The starting design is a helical minibinder modelled against a Spy/CpxP family protein refolding chaperone from an unclassified Cupriavidus. Every structure and binding effect described here comes from computation, not from measurement.

Target sequence: MGPDMMGGGMGPGMMGGYGEGHGMGMGAQHWARIPGMNLSDEQRAKINRIADDTRKAHCTTVGAMMDQQARLRDLYGAQKPDEAAIDDTYKTIGKLRSQMYDSTVDAHKRMEAVLTKEQQDVLHRYWR

Starting binder: MSVLLYFFLDEWLPIFRLILESFKEAVKTGKKSKEAKEEAKEMIPWMKEMLKELGDYSDEFSELFKEFKEIEEEFSK

Here is the predicted structure of the unmutated complex.
Amino acid sequence: MGPDMMGGGMGPGMMGGYGEGHGMGMGAQHWARIPGMNLSDEQRAKINRIADDTRKAHCTTVGAMMDQQARLRDLYGAQKPDEAAIDDTYKTIGKLRSQMYDSTVDAHKRMEAVLTKEQQDVLHRYWR
Amino acid sequence: MSVLLYFFLDEWLPIFRLILESFKEAVKTGKKSKEAKEEAKEMIPWMKEMLKELGDYSDEFSELFKEFKEIEEEFSK
Repeated sequence: MGPDMMGGGMGPGMMGGYGEGHGMGMGAQHWARIPGMNLSDEQRAKINRIADDTRKAHCTTVGAMMDQQARLRDLYGAQKPDEAAIDDTYKTIGKLRSQMYDSTVDAHKRMEAVLTKEQQDVLHRYWR
Repeated sequence: MSVLLYFFLDEWLPIFRLILESFKEAVKTGKKSKEAKEEAKEMIPWMKEMLKELGDYSDEFSELFKEFKEIEEEFSK
């Protein structure tokens, strides 16, 4: 488990290192460990750029979701519940989840597209 | 999509925790919220399926799976 990500918003634990011992991250180093992949230097750079851009977008989405949690805290703490505002907050949380998922799938597709057809075949055989 | 799984392991823990907390609030004080019920109906089953698979790789995700199961039951009442 990574560090506490809820303390103070986008702390150091939010920017990376969360998957240490679980996942290996999105970068080219992870892909290069697949036997037979043989990534070129150009491919590594492209995959790393996609990974860096994706991480930045994910950090933004996490921050926005933390804002929604703070809003819920305030709305539920109010003397009289504002049901419409609470509903809007849950709707926004759902949208942020969908945006995060779409970004995750898109990053994966973009990284696979960096690979040659032969490399894609290696990847799919490795993961079955 | 094995590579996609690595994205979930590396990037998604805070998302699951934040969403879980939002639904815990709805159970406690906002059970009357229409949109919370609608979002739970859409989100919780999907998140449970993901957490079940992710739980094979991390105790943190296994615990989240149990918590989402409990929240799902509360929204069925």

The binder's first helix and the following loop bring Val3, Leu4, Phe7 and Phe8 against the target around Trp31, Thr104, His108 and Trp127. The second helix lays Glu11, Trp12, Ile15, Leu18 and Ile19 along target His58, Val62, Met65 and Met100. The third meets target Asp87, Tyr90, Arg97 and Tyr101. Each candidate carries mutations in the binder and is compared with the template, the best design so far.

The first candidate carries Glu60Tyr, in the fourth helix, where the glutamate grazes target His22. Predicted affinity stands far below that of the template. The tyrosine rests against His22, while binder Glu39 trades target Tyr90 for a salt bridge with Arg97. These contacts do not explain so large a loss.

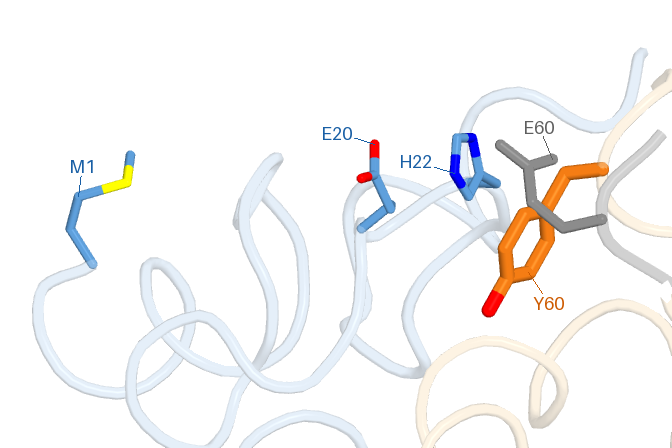
Glu60Tyr near target Glu20 and His22, with the old side chain gray, the new one orange and target residues blue. Only one of the repeated predictions is pictured each time, with dashes for its possible hydrogen bonds; the text follows the consensus of the predictions, so the two can differ.

Leu13Phe, Ser22Gly and Glu25Arg all lie in the second helix. Leu13 has no stable partner, the Ser22 backbone hydrogen-bonds to target Tyr90, and Glu25 meets target Tyr76. The set is likely detrimental to binding. Gly22 adds a backbone bond to target Gln69, and Arg25 extends to target Leu72 and Arg73. Glycine's poor helix propensity or repulsion between the arginines could outweigh these gains.

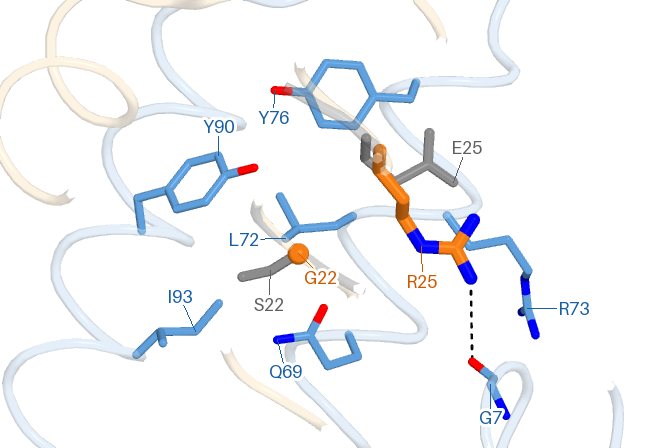
Glu25Arg and Ser22Gly near target Gln69, Arg73, Tyr76 and Tyr90.

Next come Phe7Leu, Leu9Phe and Tyr57Glu. Phe7 sits among target Met26, Thr104, Ala107, His108 and Met111, Leu9 brushes target His22, and Tyr57 has no regular contact. This binder is a weaker predicted hit than the template. Glu57 reaches His22, but Leu7 finds only target Trp31. Losing the broad aromatic ring is a plausible cause, though it is not tested alone.

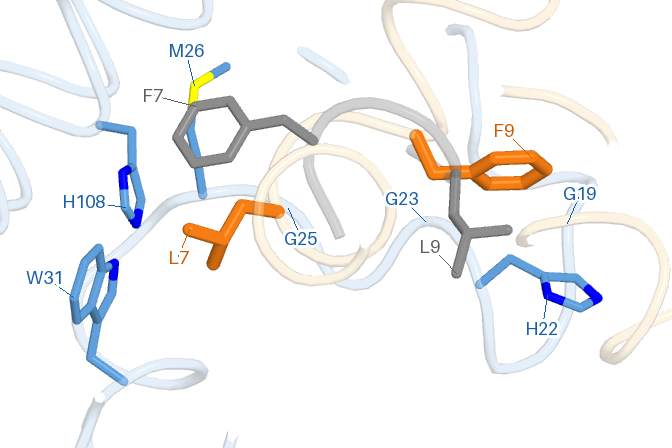
Phe7Leu and Leu9Phe near target His22, Met26, Trp31 and His108.

Ser33Asp, Glu35Asn and Met47Ala alter the third helix and the loop before it. Ser33 and the Glu35 backbone hydrogen-bond to target Asp87, Glu35 also meets target Tyr90 and Lys91, and Met47 skims target Arg97. Computed affinity falls far below the template's. The binder shifts, Asp33 pairs with Arg97, and Asn35 and Ala47 are left without partners. A carboxylate at position 33 may be repelled by Asp87.

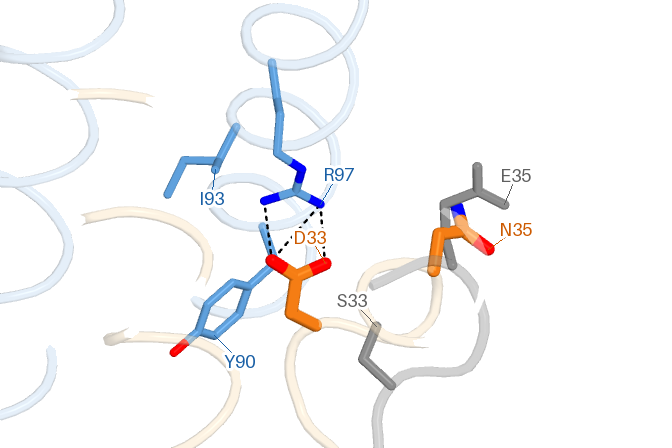
Ser33Asp and Glu35Asn near target Tyr90, Ile93 and Arg97, with the old binder laid onto the new pose.

Phe7Val, Glu11Arg and Glu60Lys change the ring beside target Met111, the glutamate against target Met26 and His58, and the one near target His22. Together they are likely very detrimental to binding. Val7 only skims target Gly25 and Met26, Arg11 stays on His58, and Lys60 grazes target Tyr18. Valine probably cannot fill the ring's place, and a positive charge may be unwelcome near target Arg55.

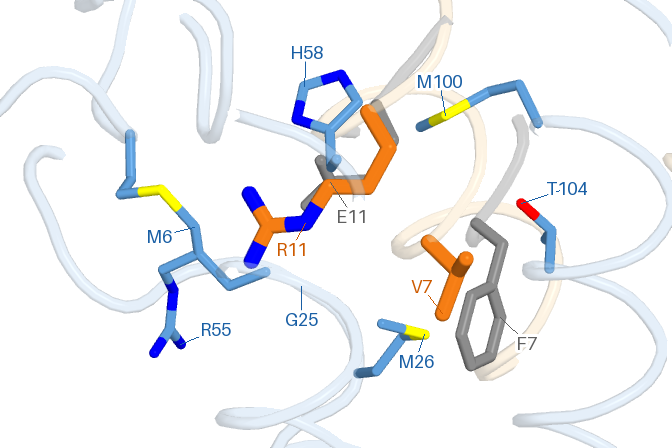
Phe7Val and Glu11Arg near target Met26, Arg55, His58 and Thr104.

Glu11Asn changes only the glutamate that touches target Met26 and His58. The result is a much weaker predicted hit. Asparagine keeps both partners and hydrogen-bonds to His58, but binder Val3 loses target Leu123 and binder Pro14 loses target Val62. The new bond apparently cannot replace glutamate's charge or reach.

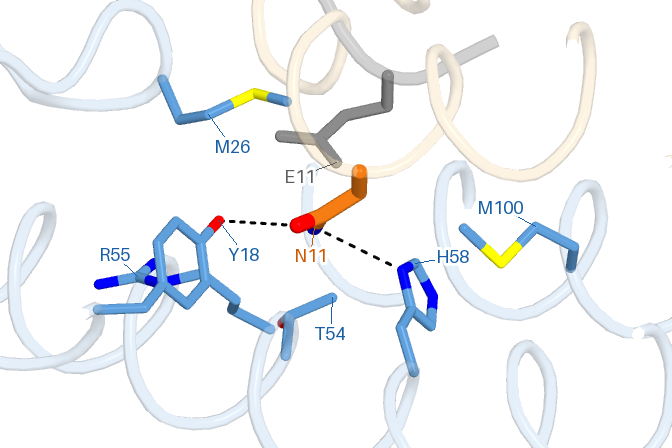
Glu11Asn near target Met26, Arg55 and His58.

Another candidate combines Leu4Glu, Tyr6His and Leu18Phe. On the target, Leu4 contacts Thr104, Val105 and His108; Tyr6 contacts Met24, His30 and Trp127; and Leu18 contacts Met65, Met66 and Gln69. Modelled affinity stands far below the template's. No reliable binding arrangement emerges. Putting a charge in place of an interface leucine could be costly, but any of the mutations might be responsible.

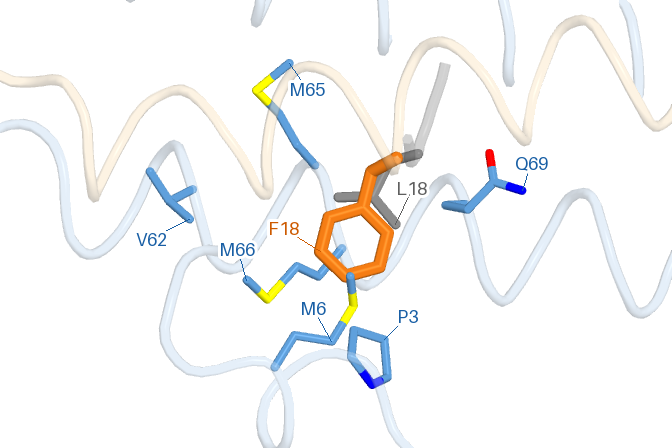
Leu18Phe near target Val62, Met65, Met66 and Gln69.

Phe7Leu returns with Glu11Lys and Glu35Asp, altering the residues that face target Met111, His58 and Asp87, respectively. The combination is likely to harm binding greatly. The binder's placement is too uncertain for contacts to be read, although a smaller residue at 7 and a positive charge at 11 recall earlier losses.

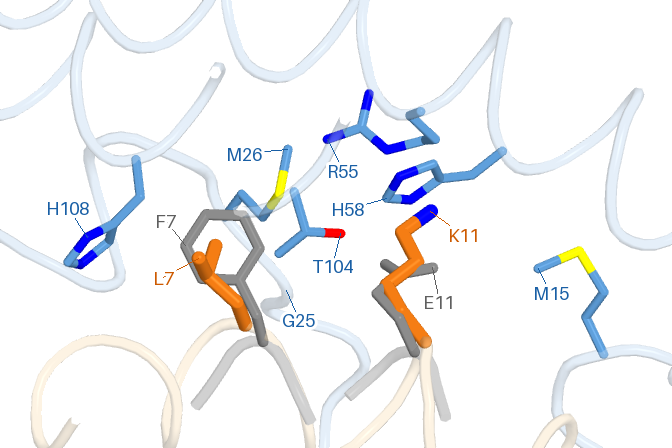
Phe7Leu and Glu11Lys near target Met26, Arg55, His58 and His108.

Val3Phe and Leu4Phe are joined by Glu25Arg. Val3 lies among target Trp31, His108, Leu123 and Trp127, Leu4 beside target Thr104, Val105 and His108, and Glu25 on target Tyr76. This is a far weaker hit in the prediction. Phe3 exchanges Trp31 and His108 for target Ile34, Phe4 moves to Trp31 and target Met111, and Arg25 again approaches target Arg73. Crowding by adjacent rings and charge repulsion are both possible causes.

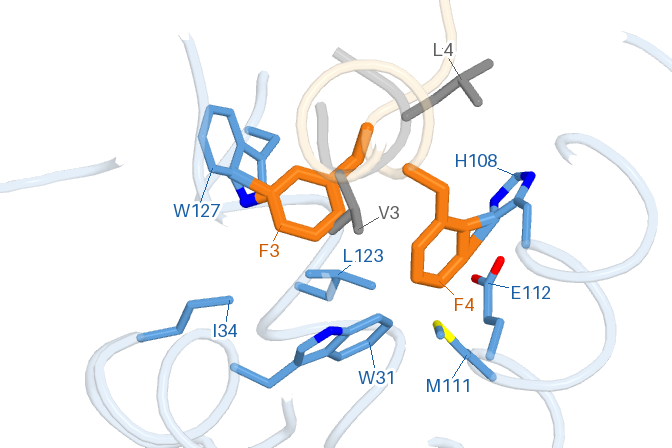
Val3Phe and Leu4Phe near target Trp31, His108, Leu123 and Trp127.

Ser22Gln lengthens the residue whose backbone bonds to target Tyr90. Expected affinity is far below the template's. Glutamine contacts target Gln69 and Ile93, but the bond disappears and the binder shifts, parting its Pro14 and Ile15 from target Val62 and Met65. The site seems to leave little room for a long side chain.

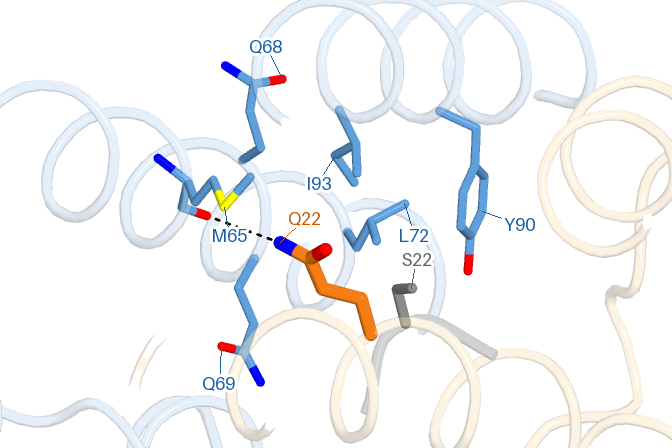
Ser22Gln near target Gln69, Tyr90 and Ile93.

Arg17Leu replaces a second-helix residue with no lasting target contact. It is likely detrimental to binding. Leucine picks up Met14 and Tyr18 in the target's glycine-rich opening stretch, while the binder moves and its Glu11 and Trp12 lose target His58 and Arg97. Contact with a probably flexible segment may be poor compensation.

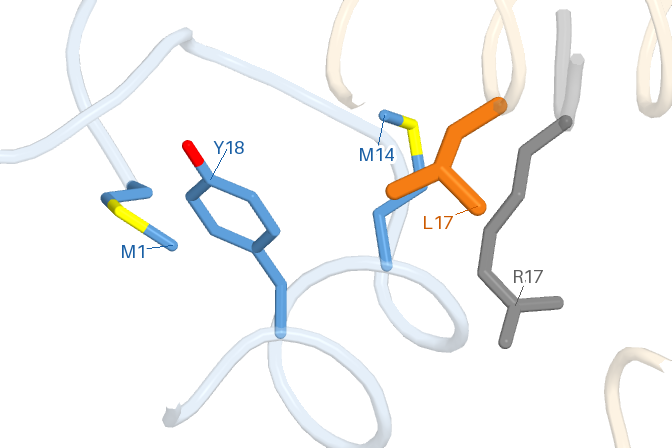
Arg17Leu near target Met14 and Tyr18.

Pro14Ala changes a second-helix residue lying against target Val62. This binder is a stronger predicted hit and becomes the template. Alanine keeps Val62, and binder Phe8 gains target Ala51 and Thr54, although binder Glu11 and Trp12 give up target Met26 and Arg97. Alanine restores the backbone NH that proline lacks, which may let the helix settle more favorably.

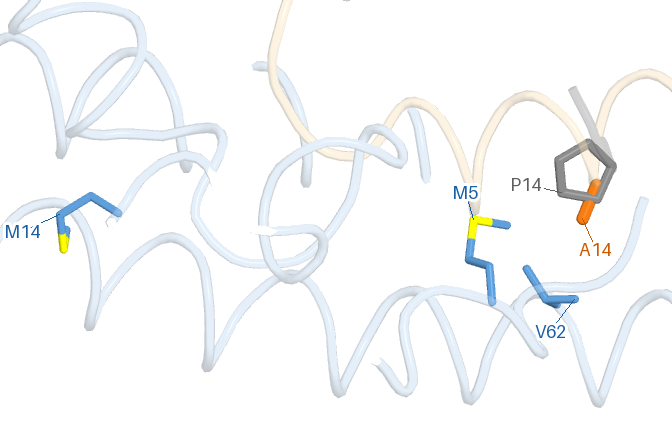
Pro14Ala near target Met5, Met14 and Val62.

Met1Gln, Asp10Asn and Trp12Tyr are made on this Ala14 template. Met1 grazes target Arg128 and Asp10 grazes target Met5, Gly21 and His22, while Trp12 lies against target Met100 and Tyr101 and hydrogen-bonds to Thr104. Predicted affinity drops far below the template's. No dependable complex is obtained. Trp12 is the most engaged of these residues, making its replacement the leading suspect, though unproven.

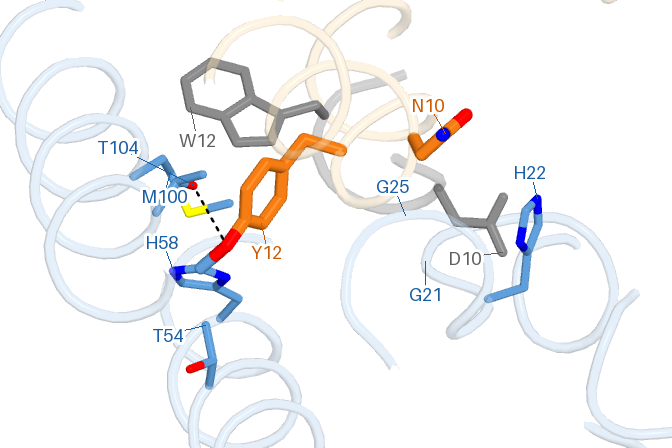
Trp12Tyr and Asp10Asn near target His22, His58, Met100 and Thr104.

Leu4Ala, Ala26Ile and Trp46Phe follow. Leu4 now only brushes target Tyr101, Thr104 and His108, Ala26 skims target Tyr76 and Tyr90, and Trp46 rests on target Arg97 and Tyr101. The set is likely unfavorable for binding. Ala4 meets His108, Ile26 meets Tyr90, and Phe46 keeps the tryptophan's partners, though binder Met43 loses target Ile93. The contacts offer no clear explanation.

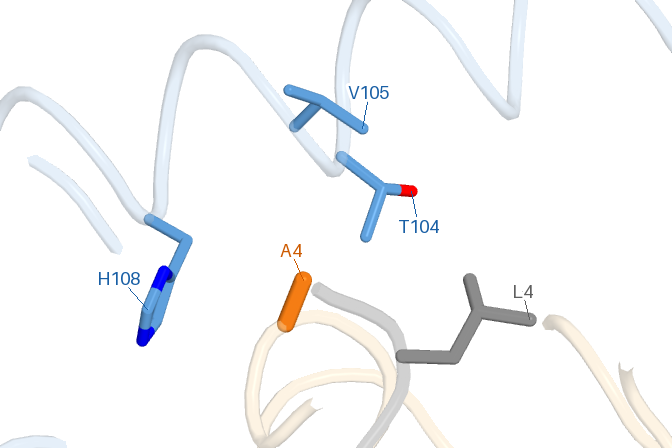
Leu4Ala near target Thr104, Val105 and His108, with the old binder laid onto the new pose.

Glu11Asp shortens a side chain that now contacts target Arg55 and His58. It gives a weaker modelled hit than the template. Aspartate hydrogen-bonds to His58 but no longer reaches Arg55. Because the charge is retained, length appears to matter in its own right.

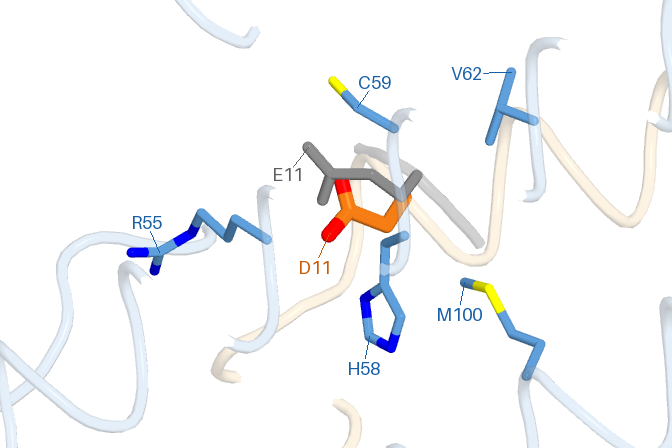
Glu11Asp near target Arg55, His58 and Val62.

Tyr6Glu, Leu9Ser and Ser22Trp arrive together. Tyr6 touches target His30 and Trp127, Leu9 touches target His22, and Ser22 holds its backbone bond to target Tyr90. Computed affinity stands far below the template's. The model cannot place this binder with assurance. Bulk at 22 would fit the glutamine result, but the lost nonpolar surface at 6 and 9 could also contribute.

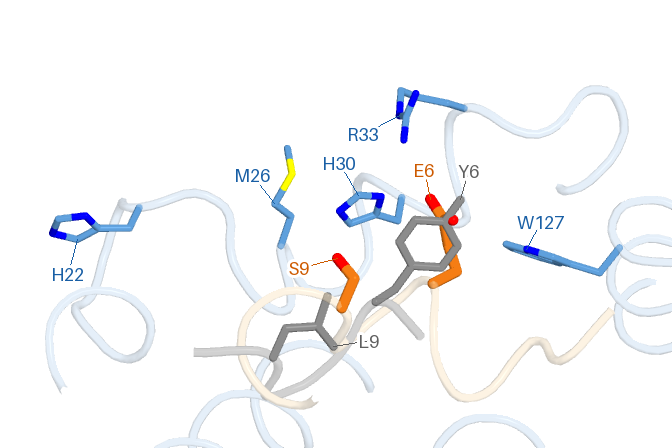
Tyr6Glu and Leu9Ser near target His22, His30 and Trp127.

Phe8Leu, Glu11Arg and Ala36Arg make up another candidate. Phe8 is surrounded by target Ala51, Thr54, His58, Thr104 and Ala107, Glu11 lies by target Arg55 and His58, and Ala36 faces target Tyr90. These mutations are likely very damaging to binding. The pose remains unresolved, so an underfilled pocket, repulsion from Arg55 and crowding at Tyr90 are only conjectures.

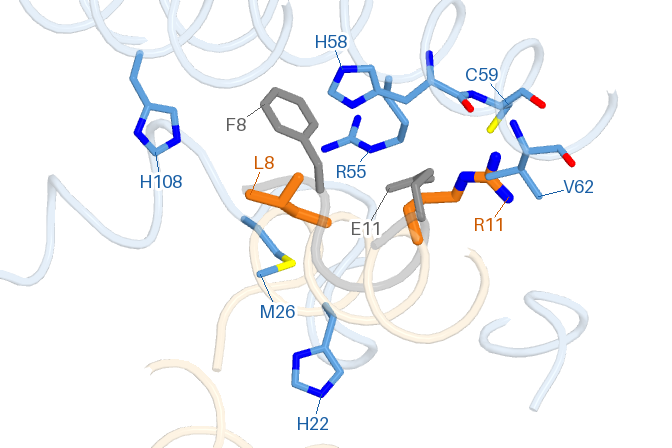
Phe8Leu and Glu11Arg near target Arg55, His58 and His108, with the variant laid onto the earlier design's pose.

Leu4Phe, on its own, enlarges the residue lightly touching target Tyr101, Thr104 and His108. This binder is predicted to be a comparable hit, and the template is kept. The ring sits more fully against Thr104 and His108, while binder Met50 gains Tyr101 and binder Leu9 loses target His22. The site seems to accept a ring without rewarding it.

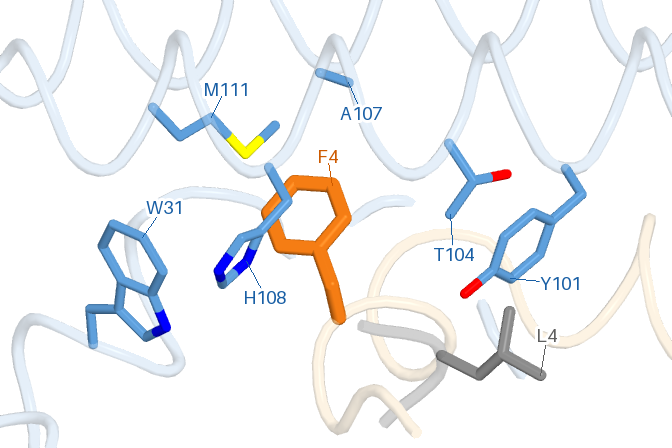
Leu4Phe near target Tyr101, Thr104 and His108.

Glu21Asp, Ser33Asn and Ala36Val affect a glutamate grazing target Gln69, the serine bonded to target Asp87, and the alanine against target Tyr90. Predicted affinity rises above the template's, and all three mutations are kept. Asp21 hydrogen-bonds to Gln69, Asn33 preserves the Asp87 bond, and Val36 stays on Tyr90. Binder Lys31 and Glu39 gain target Tyr76 and Lys91, respectively, while the Glu35 backbone loses its bond to Asp87. The new polar contact and valine's larger surface may both help, but their effects are not separated.

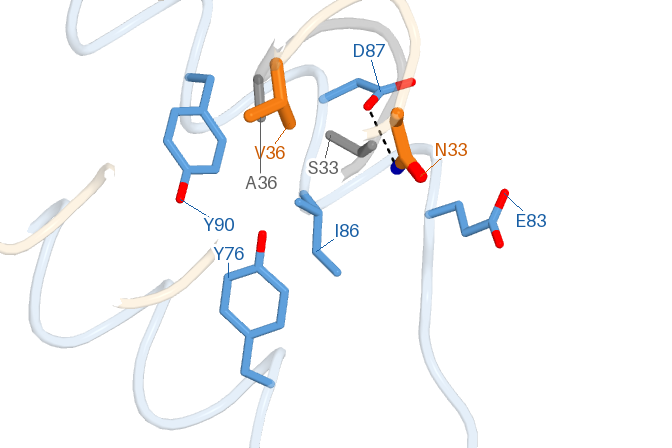
Ser33Asn and Ala36Val near target Ile86, Asp87 and Tyr90.

This design, carrying Pro14Ala, Glu21Asp, Ser33Asn and Ala36Val, is the best overall. Its predicted binding is far better than that of the start, and its interface is modelled with confidence.

Final binder: MSVLLYFFLDEWLAIFRLILDSFKEAVKTGKKNKEVKEEAKEMIPWMKEMLKELGDYSDEFSELFKEFKEIEEEFSK

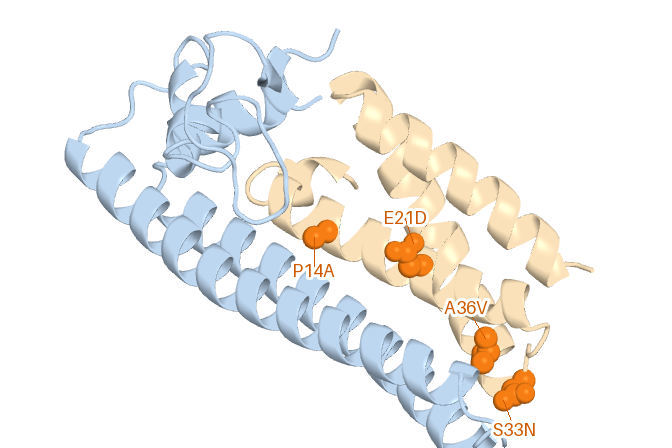
The final complex, with the target pale blue, the binder pale orange and side chains that differ from the start shown as orange spheres.

For this target, the predictions favor an aromatic cluster followed by a nonpolar helical face. Binder Phe7 sits by target Trp31 and Met111, Phe8 by Thr54 and Ala107, and Trp12 by Met100, Tyr101 and Thr104. Every candidate replacing one of these rings fares worse, though always with other mutations present. Binder Ile15, Leu18 and Ile19 cover the surface around target Met65, while Met43 and Trp46 lie against target Arg97. Position 14 prefers alanine to proline, and position 4 accepts leucine or phenylalanine.

Among polar residues, the predictions favor glutamate at 11, reaching target Arg55 and His58, and a small serine at 22, whose backbone bonds to target Tyr90. Asp21 at target Gln69, a neutral hydrogen-bond donor at 33 facing target Asp87, and Val36 against Tyr90 are supported as a group. The changes to avoid are shortening Glu11, lengthening Ser22 and adding nonpolar contacts at 17 or 60 with the target's glycine-rich stretch. Positive charge at 11 or 25 and negative charge at 33 also look unfavorable, on the less direct evidence of combined mutations.